Fitting a two-helix minibinder to the phenylalanine patch of GrpE

One phenylalanine stands out on this target. It lies in a helix, among oily side chains and close to several charged ones, and it meets both helices of the small binder described here. The target is the nucleotide exchange factor GrpE from the Parcubacteria group, a partner of the Hsp70 chaperone DnaK; the chain used may be only one domain of it. Nothing here was measured in a laboratory: the structures and the rankings are all computational predictions.

Target sequence: MIMIKEIGGIIAESDEEKPISPEELICQLETQIAEQNAIIENLRRKNKEDELQRESATAMSLVSAGERRKTLSSVNRRTETALDQTRRKITEYSGEFFKTLRDLGVAEGRLYQIEERRAAMALAILDAYQVHVKSTAPLHRALMDSLKFIIKSSGLSIINPQYNSKFDYELHSCNRNNDDPGKDFNGVKIDRCLHCGIKESNELDEEPVIFKKAEVVLQEE
Starting binder sequence: MSRKERIKKLKKKLRKAHKKLIKALKERKKLVEEAGGEGAKEQVKAIDKIIDYVNDYFNYGQSLS

This is the structural model for those sequences.
Amino acid sequence: MIMIKEIGGIIAESDEEKPISPEELICQLETQIAEQNAIIENLRRKNKEDELQRESATAMSLVSAGERRKTLSSVNRRTETALDQTRRKITEYSGEFFKTLRDLGVAEGRLYQIEERRAAMALAILDAYQVHVKSTAPLHRALMDSLKFIIKSSGLSIINPQYNSKFDYELHSCNRNNDDPGKDFNGVKIDRCLHCGIKESNELDEEPVIFKKAEVVLQEE
Amino acid sequence: MSRKERIKKLKKKLRKAHKKLIKALKERKKLVEEAGGEGAKEQVKAIDKIIDYVNDYFNYGQSLS
């Protein structure tokens, strides 16, 4: 409970074709965020260069600054490789952990209680994700990377259907009320996603739990 | 195998999985701390929260008889 609230706080501070999977939409949003961050970084870099010209340590020359940038790039590459390896380990070990926990819940007749705890976690992560997507606060890469890490390390996946994807009653809900009673919306194209949903990652088992459906607006037909 | 022995075996398996996961999370935490840079503090906080969350699940799975 407390941990779930704090995860939301971190992300909120502070916050994405043909039919596209939710993961592909997240990648599109990440690309848009990266483009905006690149503009900000260019402005920061220009301001920092001016500041560094005035405040640069006298021990550093233009050659030393160039060598430091190359060294930092090399360290960043090694660090990125190590981080990617830990990410893969964490994904694998979290899958094993949560699958074993589920098996234990079945064996002890407590599966419902375990699923209830996972639902609480999933909804808190979704709240943090949704706040970040709509945030007017400055977005930066570390917050998005942390959110993606939390989602992956928790064995979760965001449901964020793209424009023109097909409505699926198992994954999506819409606010069309009784104005069209009895009408089948399955397969109708989605105009936009109002609120993301969240489910178990398909990597965990063959029947992932849907913790919350994505709320969508359907295209008019 | 009895139900009690199956539960005991699963609790042992859960303990092994918990240990591996926590170790990997702590490894990542150290890497983020050593790399530093923009957002490192937020990433460390997120990793610590995941560790706490995983520990809560582990204790729940172990302590319920």
């Amino acid at each position: 409970m407390i941990m779930i609230k704090e995860i939301g706080g971190i992300i909120a501070e502070s916050d994405e074709e043909k039919p596209i999977s939710p993961e592909e939409l997240i990648c599109q949003l990440e690309t848009q965020i990266a483009e905006q961050n690149a503009i900000i970084e260019n402005l920061r870099r220009k301001n920092k260069e001016d500041e560094l010209q005035r405040e640069s340590a006298t021990a550093m020359s233009l050659v030393s600054a160039g060598e430091r940038r190359k060294t930092l790039s090399s360290v960043n590459r090694r660090t990125e490789t190590a981080l990617d390896q830990t990410r893969r380990k964490i994904t694998e070990y979290s899958g094993e952990f949560f699958k074993t926990l589920r098996d234990l819940g079945v064996a002890e007749g407590r599966l419902y209680q375990i699923e209830e705890r996972r639902a609480a976690m999933a909804l808190a992560i979704l709240d943090a994700y949704q706040v970040h997507v709509k945030s007017t606060a400055p977005l930066h890469r570390a917050l998005m990377d942390s959110l993606k890490f939390i989602i992956k390390s928790s064995g979760l996946s965001i449901i964020n259907p793209q424009y023109n994807s097909k409505f699926d009653y198992e994954l999506h809900s819409c606010n069309r009320n009784n104005d069209d009673p009895g009408k089948d919306f399955n397969g109708v194209k989605i105009d936009r996603c109002l609120h993301c949903g969240i489910k178990e990652s398909n990597e965990l088992d063959e029947e992932p739990v849907i913790f919350k459906k994505a709320e969508v607006v359907l295209q008019e037909e | 195998m009895s139900r009690k022995e199956r539960i005991k075996k699963l609790k042992k398996k859960l303990r092994k999985a918990h240990k591996k996961l926590i170790k990997a999370l702590k490894e990542r935490k150290k890497l983020v701390e050593e790399a530093g840079g923009e957002g490192a503090k937020e990433q460390v906080k997120a990793i610590d929260k995941i560790i706490d969350y995983v520990n809560d699940y582990f204790n729940y799975g172990q302590s319920l008889s």

That phenylalanine is the target's Phe97. In the starting model, the binder's helix 1 reaches it through Leu14, Ala17, His18 and Leu21, and helix 2 through Val54, Tyr57 and Phe58. Around this core, the target offers oily residues such as Ile90, Leu101 and Ile150, and charged ones such as Lys89, Glu108, Arg117 and Arg118. Each mutant below is compared with the running best, which changes only when a mutant beats it.

1. The first mutant combines L14D and L25Y, both in helix 1, with G39M in the loop between the helices. It is far inferior by the score, and the running best stays. Leu14 had been resting against the target's Phe97, Thr100 and Leu101, and Leu25 against Ile90 and Phe149, while Gly39 had no steady partner. The mutant's predicted placement is too uncertain to read new contacts from. A negative charge facing Phe97 and Leu101 is a likely problem, but the three substitutions were not separated.

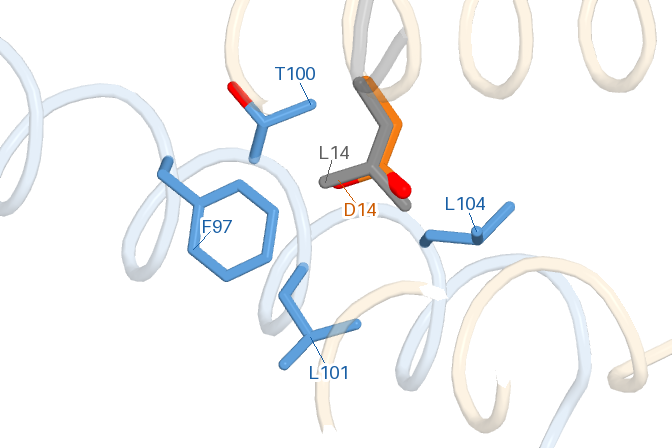
Close-up of L14D laid onto the earlier design's pose, with the old side chain in gray, the new one in orange and the target's Phe97, Thr100, Leu101 and Leu104 in blue. Throughout, dashed lines are the polar contacts of just the one model drawn; some don't hold up in repeat predictions, and the text doesn't count them.

2. Next come L31M near the end of helix 1, G39A in the loop and E42A at the start of helix 2. By the score this mutant is level with the running best, so nothing is carried forward. Met31 keeps the contacts Leu31 had with the target's Ala82 and Leu83, as might be expected when one oily side chain replaces another. Ala42 gives up Glu42's contact with Leu143, and residue 39 touches nothing steadily in either version. The pose also shifts: the binder's Leu64 gains Leu104 and Glu108, while Lys11 loses its salt bridge with Glu108 and Arg28 its hydrogen bond to Thr86.

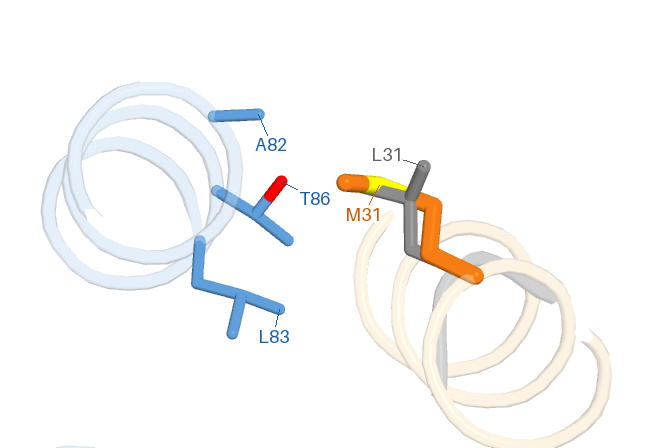
Close-up of L31M beside the target's Ala82, Leu83 and Thr86.

3. This mutant carries I50A and Y60F in helix 2 and L64F in the tail. It is superior by the score and becomes the running best. Ala50 gives up Ile50's contact with the target's Ile150, leaving only fleeting touches to Phe149 and Ser153. Phe60 holds the same three residues as Tyr60 did, Gln113, Ile114 and Arg117, and Phe64 stays against Arg110. As the pose shifts, Lys49 and Tyr53 both reach Ile150, and Ala46 reaches Ser146. The smaller Ala50 may allow that resettling, though the contacts cannot say which substitution matters most.

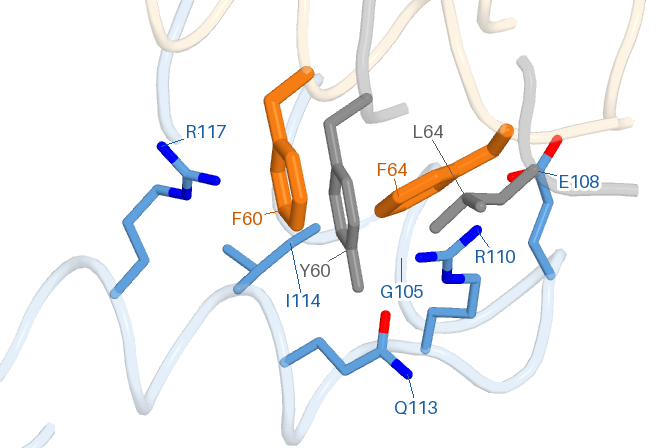
Close-up of Y60F and L64F beside the target's Gly105, Glu108, Arg110, Gln113, Ile114 and Arg117.

4. Three neighbors in helix 1 change together: A24M, L25W and E27T. The result is inferior by the score, and the running best stays. Met24 actually widens its reach, from the target's Tyr93 alone to Thr86, Lys89 and Ile90 as well, and Trp25 keeps Leu25's contacts with Ile90 and Phe149. Thr27, however, has no charge to pair with Lys89, so Glu27's salt bridge is gone; this is a plausible cost. The binder's Ile47 also loses Phe149.

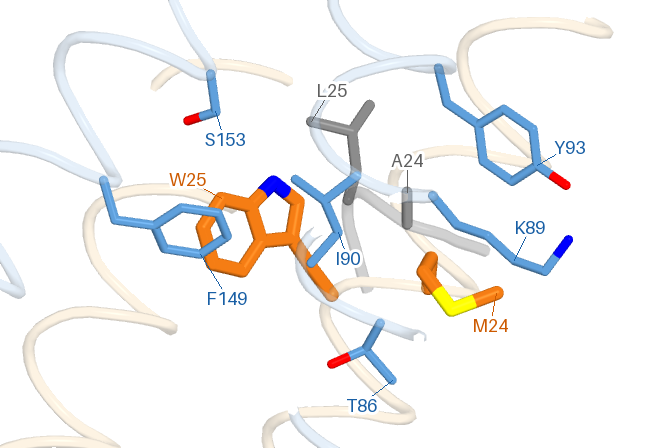
Close-up of A24M and L25W beside the target's Thr86, Lys89, Ile90, Tyr93, Phe149 and Ser153.

5. Here I7E and V32W alter the two ends of helix 1, and K41Y alters the start of helix 2. The mutant is neither superior nor inferior by the score, and it is not adopted. Glu7 now sits close to the target's Glu108, a pairing of two negative charges that should be unfavorable, and contact with Ala107 is lost. Nearby, Arg3 loses its hydrogen bond to the backbone of Ala107, and Lys11 its salt bridge with Glu108. On the other side of the ledger, Trp32 settles more firmly against Leu83, and Phe64 gains Leu104 and Gly105. Residue 41 has no steady contact before or after.

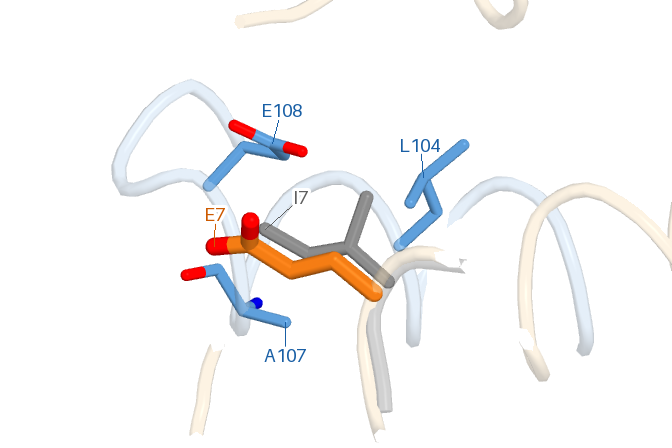
Close-up of I7E beside the target's Leu104, Ala107 and Glu108.

6. L21Q and A24N in helix 1 are joined by F60I in helix 2. By the score this mutant is far inferior, and the running best is unchanged. Leu21 had nestled among the target's Ile90, Tyr93, Ser94 and Phe97, with Ala24 against Tyr93 and Phe60 against Gln113, Ile114 and Arg117. No trustworthy placement is predicted for the replacements. Putting a polar glutamine amid such oily neighbors probably hurts, but its share cannot be isolated.

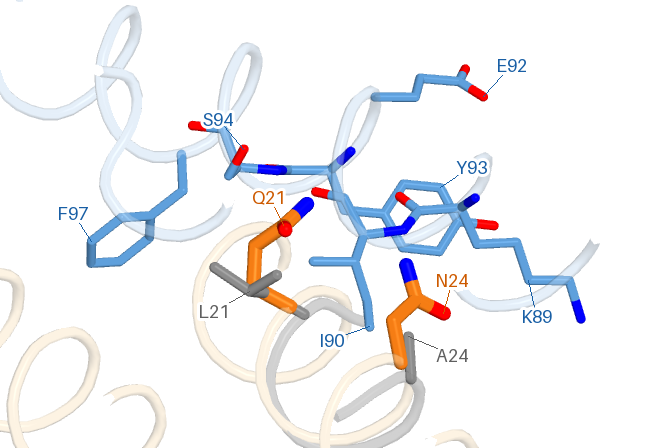
Close-up of L21Q and A24N laid onto the earlier design's pose, beside the target's Lys89, Ile90, Glu92, Tyr93, Ser94 and Phe97.

7. The pair L31W and V54I enlarges one oily side chain in each helix. The score places it level with the running best, which stays. Trp31 keeps the target's Ala82 and Leu83 and adds Thr79; Ile54 keeps Phe97 and adds Phe98. The added contacts bring no predicted gain, and the models do not show why.

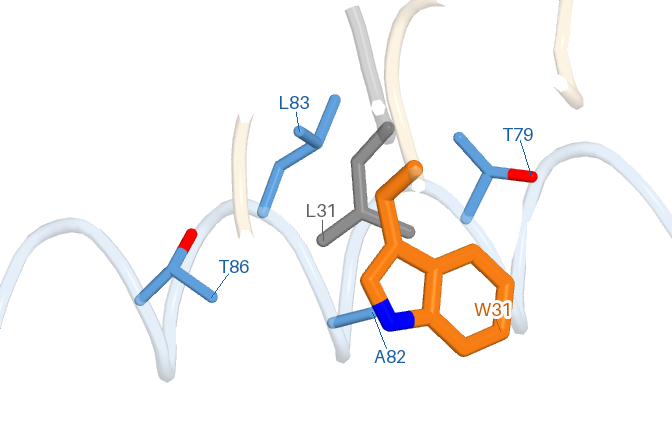
Close-up of L31W beside the target's Thr79, Ala82, Leu83 and Thr86.

8. A17S and R28L both fall in helix 1. This mutant is superior by the score, so both substitutions are carried forward. Ser17 stays on Phe97 and also touches Glu96. Arg28 had made hydrogen bonds to Thr86 and to the backbone of Leu83; Leu28 gives these up and rests on Thr86, Ile90 and Leu143. An uncharged, oily side chain plausibly suits Ile90 and Leu143 better. The pose moves too: Leu25 trades Phe149 for Ile150, Val32 gains Leu139 and Gln43 gains Leu143, while Lys20 loses its salt bridge with Glu96 and Ala46 its contact with Ser146.

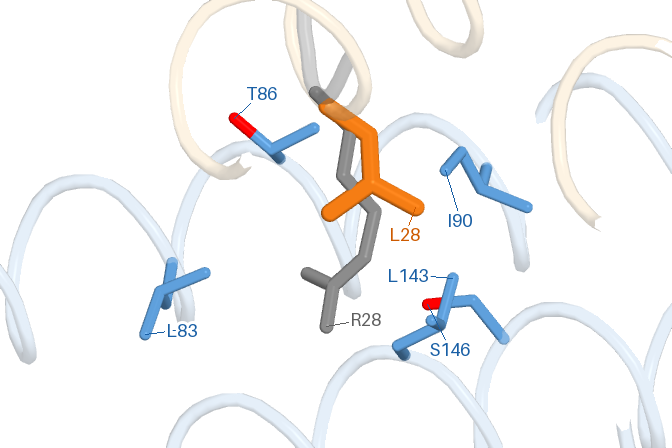
Close-up of R28L, with the old binder laid onto the new pose, beside the target's Leu83, Thr86, Ile90, Leu143 and Ser146.

9. I7K, K11G and L21W are spread along helix 1. Together they are inferior by the score and are dropped. Lys7 does form a salt bridge with the target's Glu108, but Gly11, with no side chain, loses Leu104. Trp21 leaves Ile90 and Tyr93, keeps Ser94 and Phe97, and picks up Phe98 and Ser154. The larger ring may simply be too bulky for Leu21's place, since the pose shifts and Leu25, Leu28 and Val32 each lose an oily partner, although Leu28 gains Phe149.

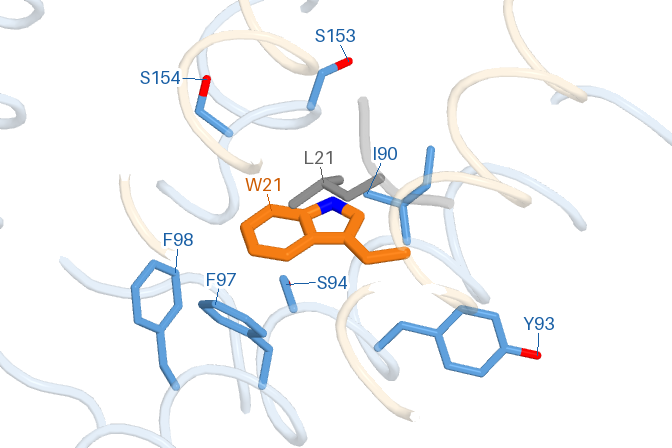
Close-up of L21W beside the target's Ile90, Tyr93, Ser94, Phe97, Phe98, Ser153 and Ser154.

10. Q43T and Y57L change helix 2, and F64I changes the tail. The mutant is inferior by the score, leaving the running best in place. Tyr57 had touched the target's Phe97, Phe98, Leu101, Ile114 and Arg118, with hydrogen bonds to the backbone of Ile114 and Arg118. Leu57 keeps the oily trio but cannot make a side-chain hydrogen bond, a likely part of the loss. Thr43 loses Gln43's hydrogen bond to His140 while gaining Leu147, and Ile64 drops Leu104 and Ile114. A new salt bridge between Arg3 and Glu108 does not make up the difference.

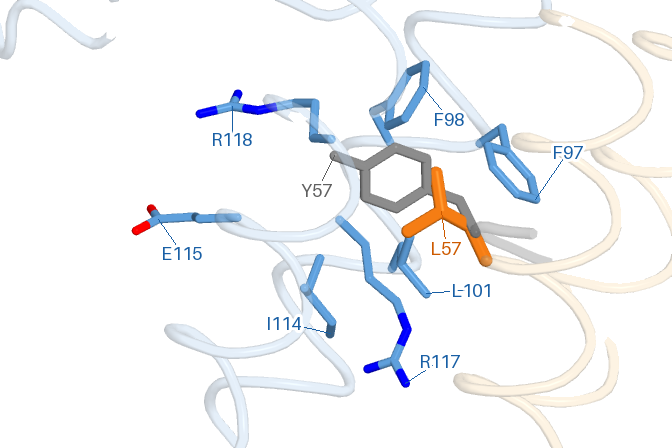
Close-up of Y57L beside the target's Phe97, Phe98, Leu101, Ile114, Glu115, Arg117 and Arg118.

11. K49E and Y57Q both sit in helix 2. This pair, too, is inferior by the score and is set aside. Glu49 still rests on the target's Ala124, as Lys49 did. Gln57 holds only Phe97 and Leu101, losing Phe98, Ile114, Arg118 and both backbone hydrogen bonds. Glutamine is polar but lacks tyrosine's aromatic ring, which may explain the thinner contact with this oily patch.

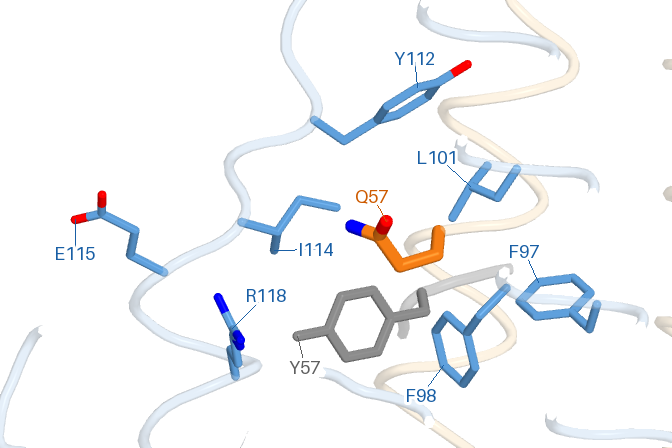
Close-up of Y57Q beside the target's Phe97, Phe98, Leu101, Tyr112, Ile114, Glu115 and Arg118.

12. Y57L returns, this time with F64L in the tail. Again the score calls the mutant inferior, and the running best holds. Leu57 covers the target's Phe97, Phe98 and Leu101 and adds Arg117 and Met121, yet the hydrogen bonds to Ile114 and Arg118 are missing once more. Leu64 keeps Glu108 and Arg110 but loses Leu104 and Ile114. Losing tyrosine's hydroxyl is a reasonable suspect, though position 64 changed alongside it both times.

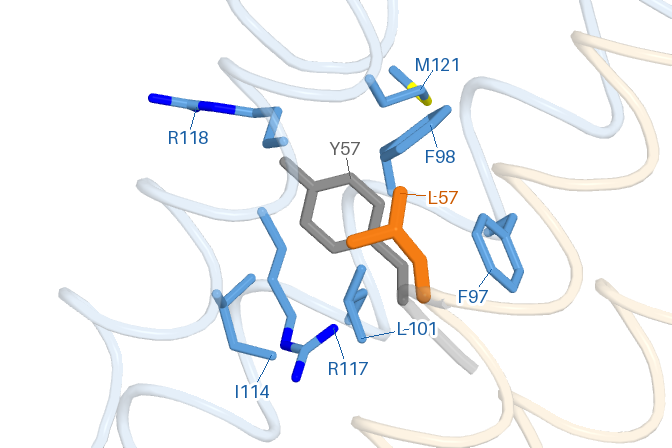
Close-up of Y57L, from the mutant that also carries F64L, beside the target's Phe97, Phe98, Leu101, Ile114, Arg117, Arg118 and Met121.

13. G37F in the loop joins E42S and Y53F in helix 2. The mutant is superior by the score and becomes the running best. Phe37 finds the target's Leu139, where Gly37 had no steady partner, and Ser42 rests on Gln130. Phe53 loses Tyr53's hydrogen bond to Ser154 but keeps all its other neighbors, Arg118, Met121, Ala122, Ile125, Ile150 and Ser154, and adds Leu156. A purely oily ring seems a good match for this largely oily pocket, though the gain belongs to the set.

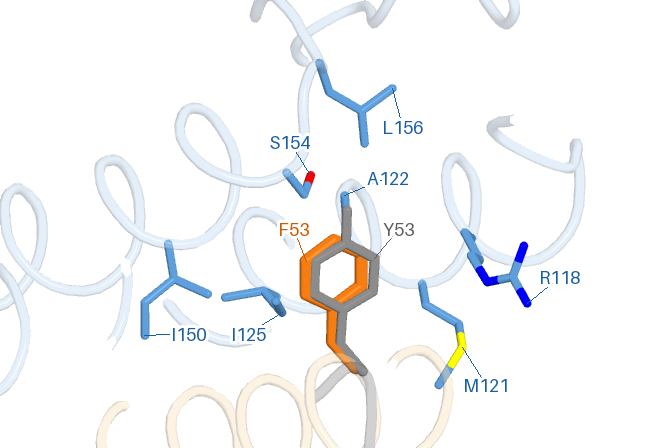
Close-up of Y53F beside the target's Arg118, Met121, Ala122, Ile125, Ile150, Ser154 and Leu156.

14. I7V in helix 1, F37Y in the loop and D56W in helix 2 make up this mutant. It is inferior by the score, and none of the three is kept. Asp56 had formed salt bridges with the target's Arg117 and Arg118; Trp56 still touches both, and Met121, but has no negative charge to offer them, a probable cost. Val7 swaps Ala107 for Leu104, and Tyr37 stays on Leu139.

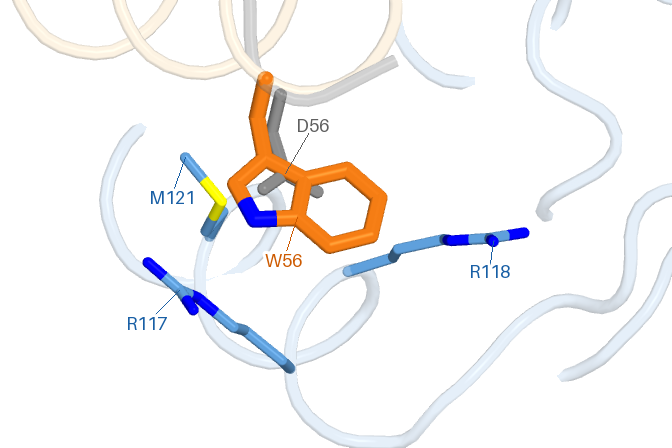
Close-up of D56W beside the target's Arg117, Arg118 and Met121.

15. S17A and F37G undo two earlier substitutions. By the score the mutant is on a par with the running best, so the running best stands. Ala17 touches the target's Glu96 and Phe97 just as Ser17 did. Gly37 loses Leu139, while Tyr57 gains Arg117 and Met121. Leu139 may therefore be a minor contact, unless the changes offset one another.

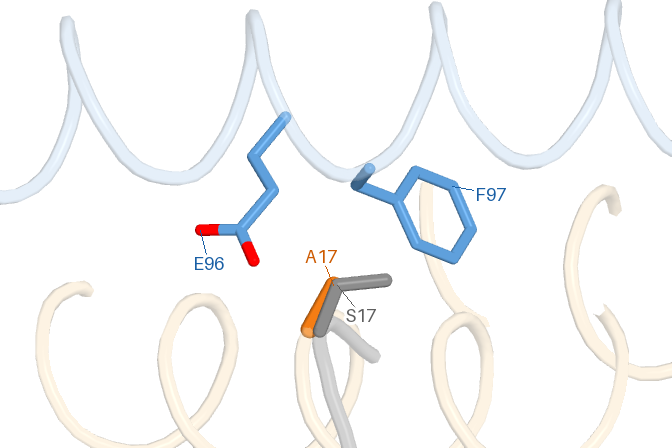
Close-up of S17A beside the target's Glu96 and Phe97.

The overall best is the mutant with G37F, E42S and Y53F, built on the substitutions kept before it: I50A, Y60F, L64F, A17S and R28L. It is far superior to the starting design by the score, and its interface is predicted with confidence. Whether it binds in reality is unknown.

Final binder sequence: MSRKERIKKLKKKLRKSHKKLIKALKELKKLVEEAGFEGAKSQVKAIDKAIDFVNDYFNFGQSFS

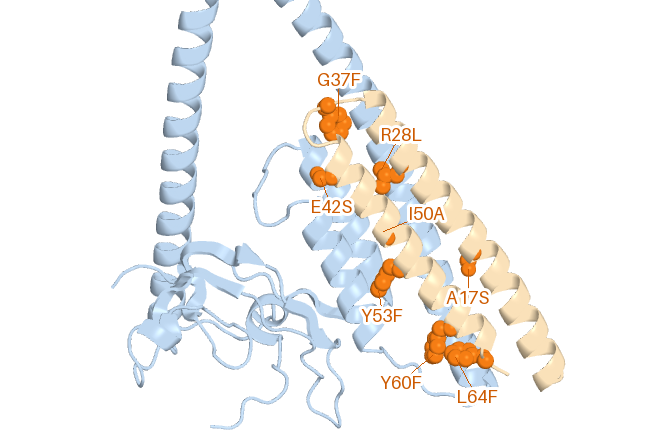
The whole final complex, with the target in pale blue, the binder in pale orange and the side chains that differ from the start as orange spheres.

What does this target want from a binder? The predictions favor an oily stripe along helix 1, with leucine at 14, 21, 25 and 28 facing Phe97, Ile90 and their neighbors. Polar, charged or bulkier replacements at 14, 21 and 25 appear only in inferior mutants, though always in company. Position 31 is more forgiving: leucine, methionine and tryptophan all appear in mutants that score level.

In helix 2, the predictions favor tyrosine at 57, which combines an aromatic ring with hydrogen-bonding ability; leucine and glutamine there both coincide with inferior scores. They also favor phenylalanine at 53, within its oily pocket, and an acid at 56, facing Arg117 and Arg118. Phenylalanine at 60 and 64 came in with a superior set, and the smaller oily residues tried there did not help, but neither position was tested alone. Glu27, opposite Lys89, also looks worth keeping.

Serine and alanine look interchangeable at 17, and position 7 remains unsettled. The main things to avoid are polar groups buried against the Phe97 patch, and the loss of acids that face the target's basic residues.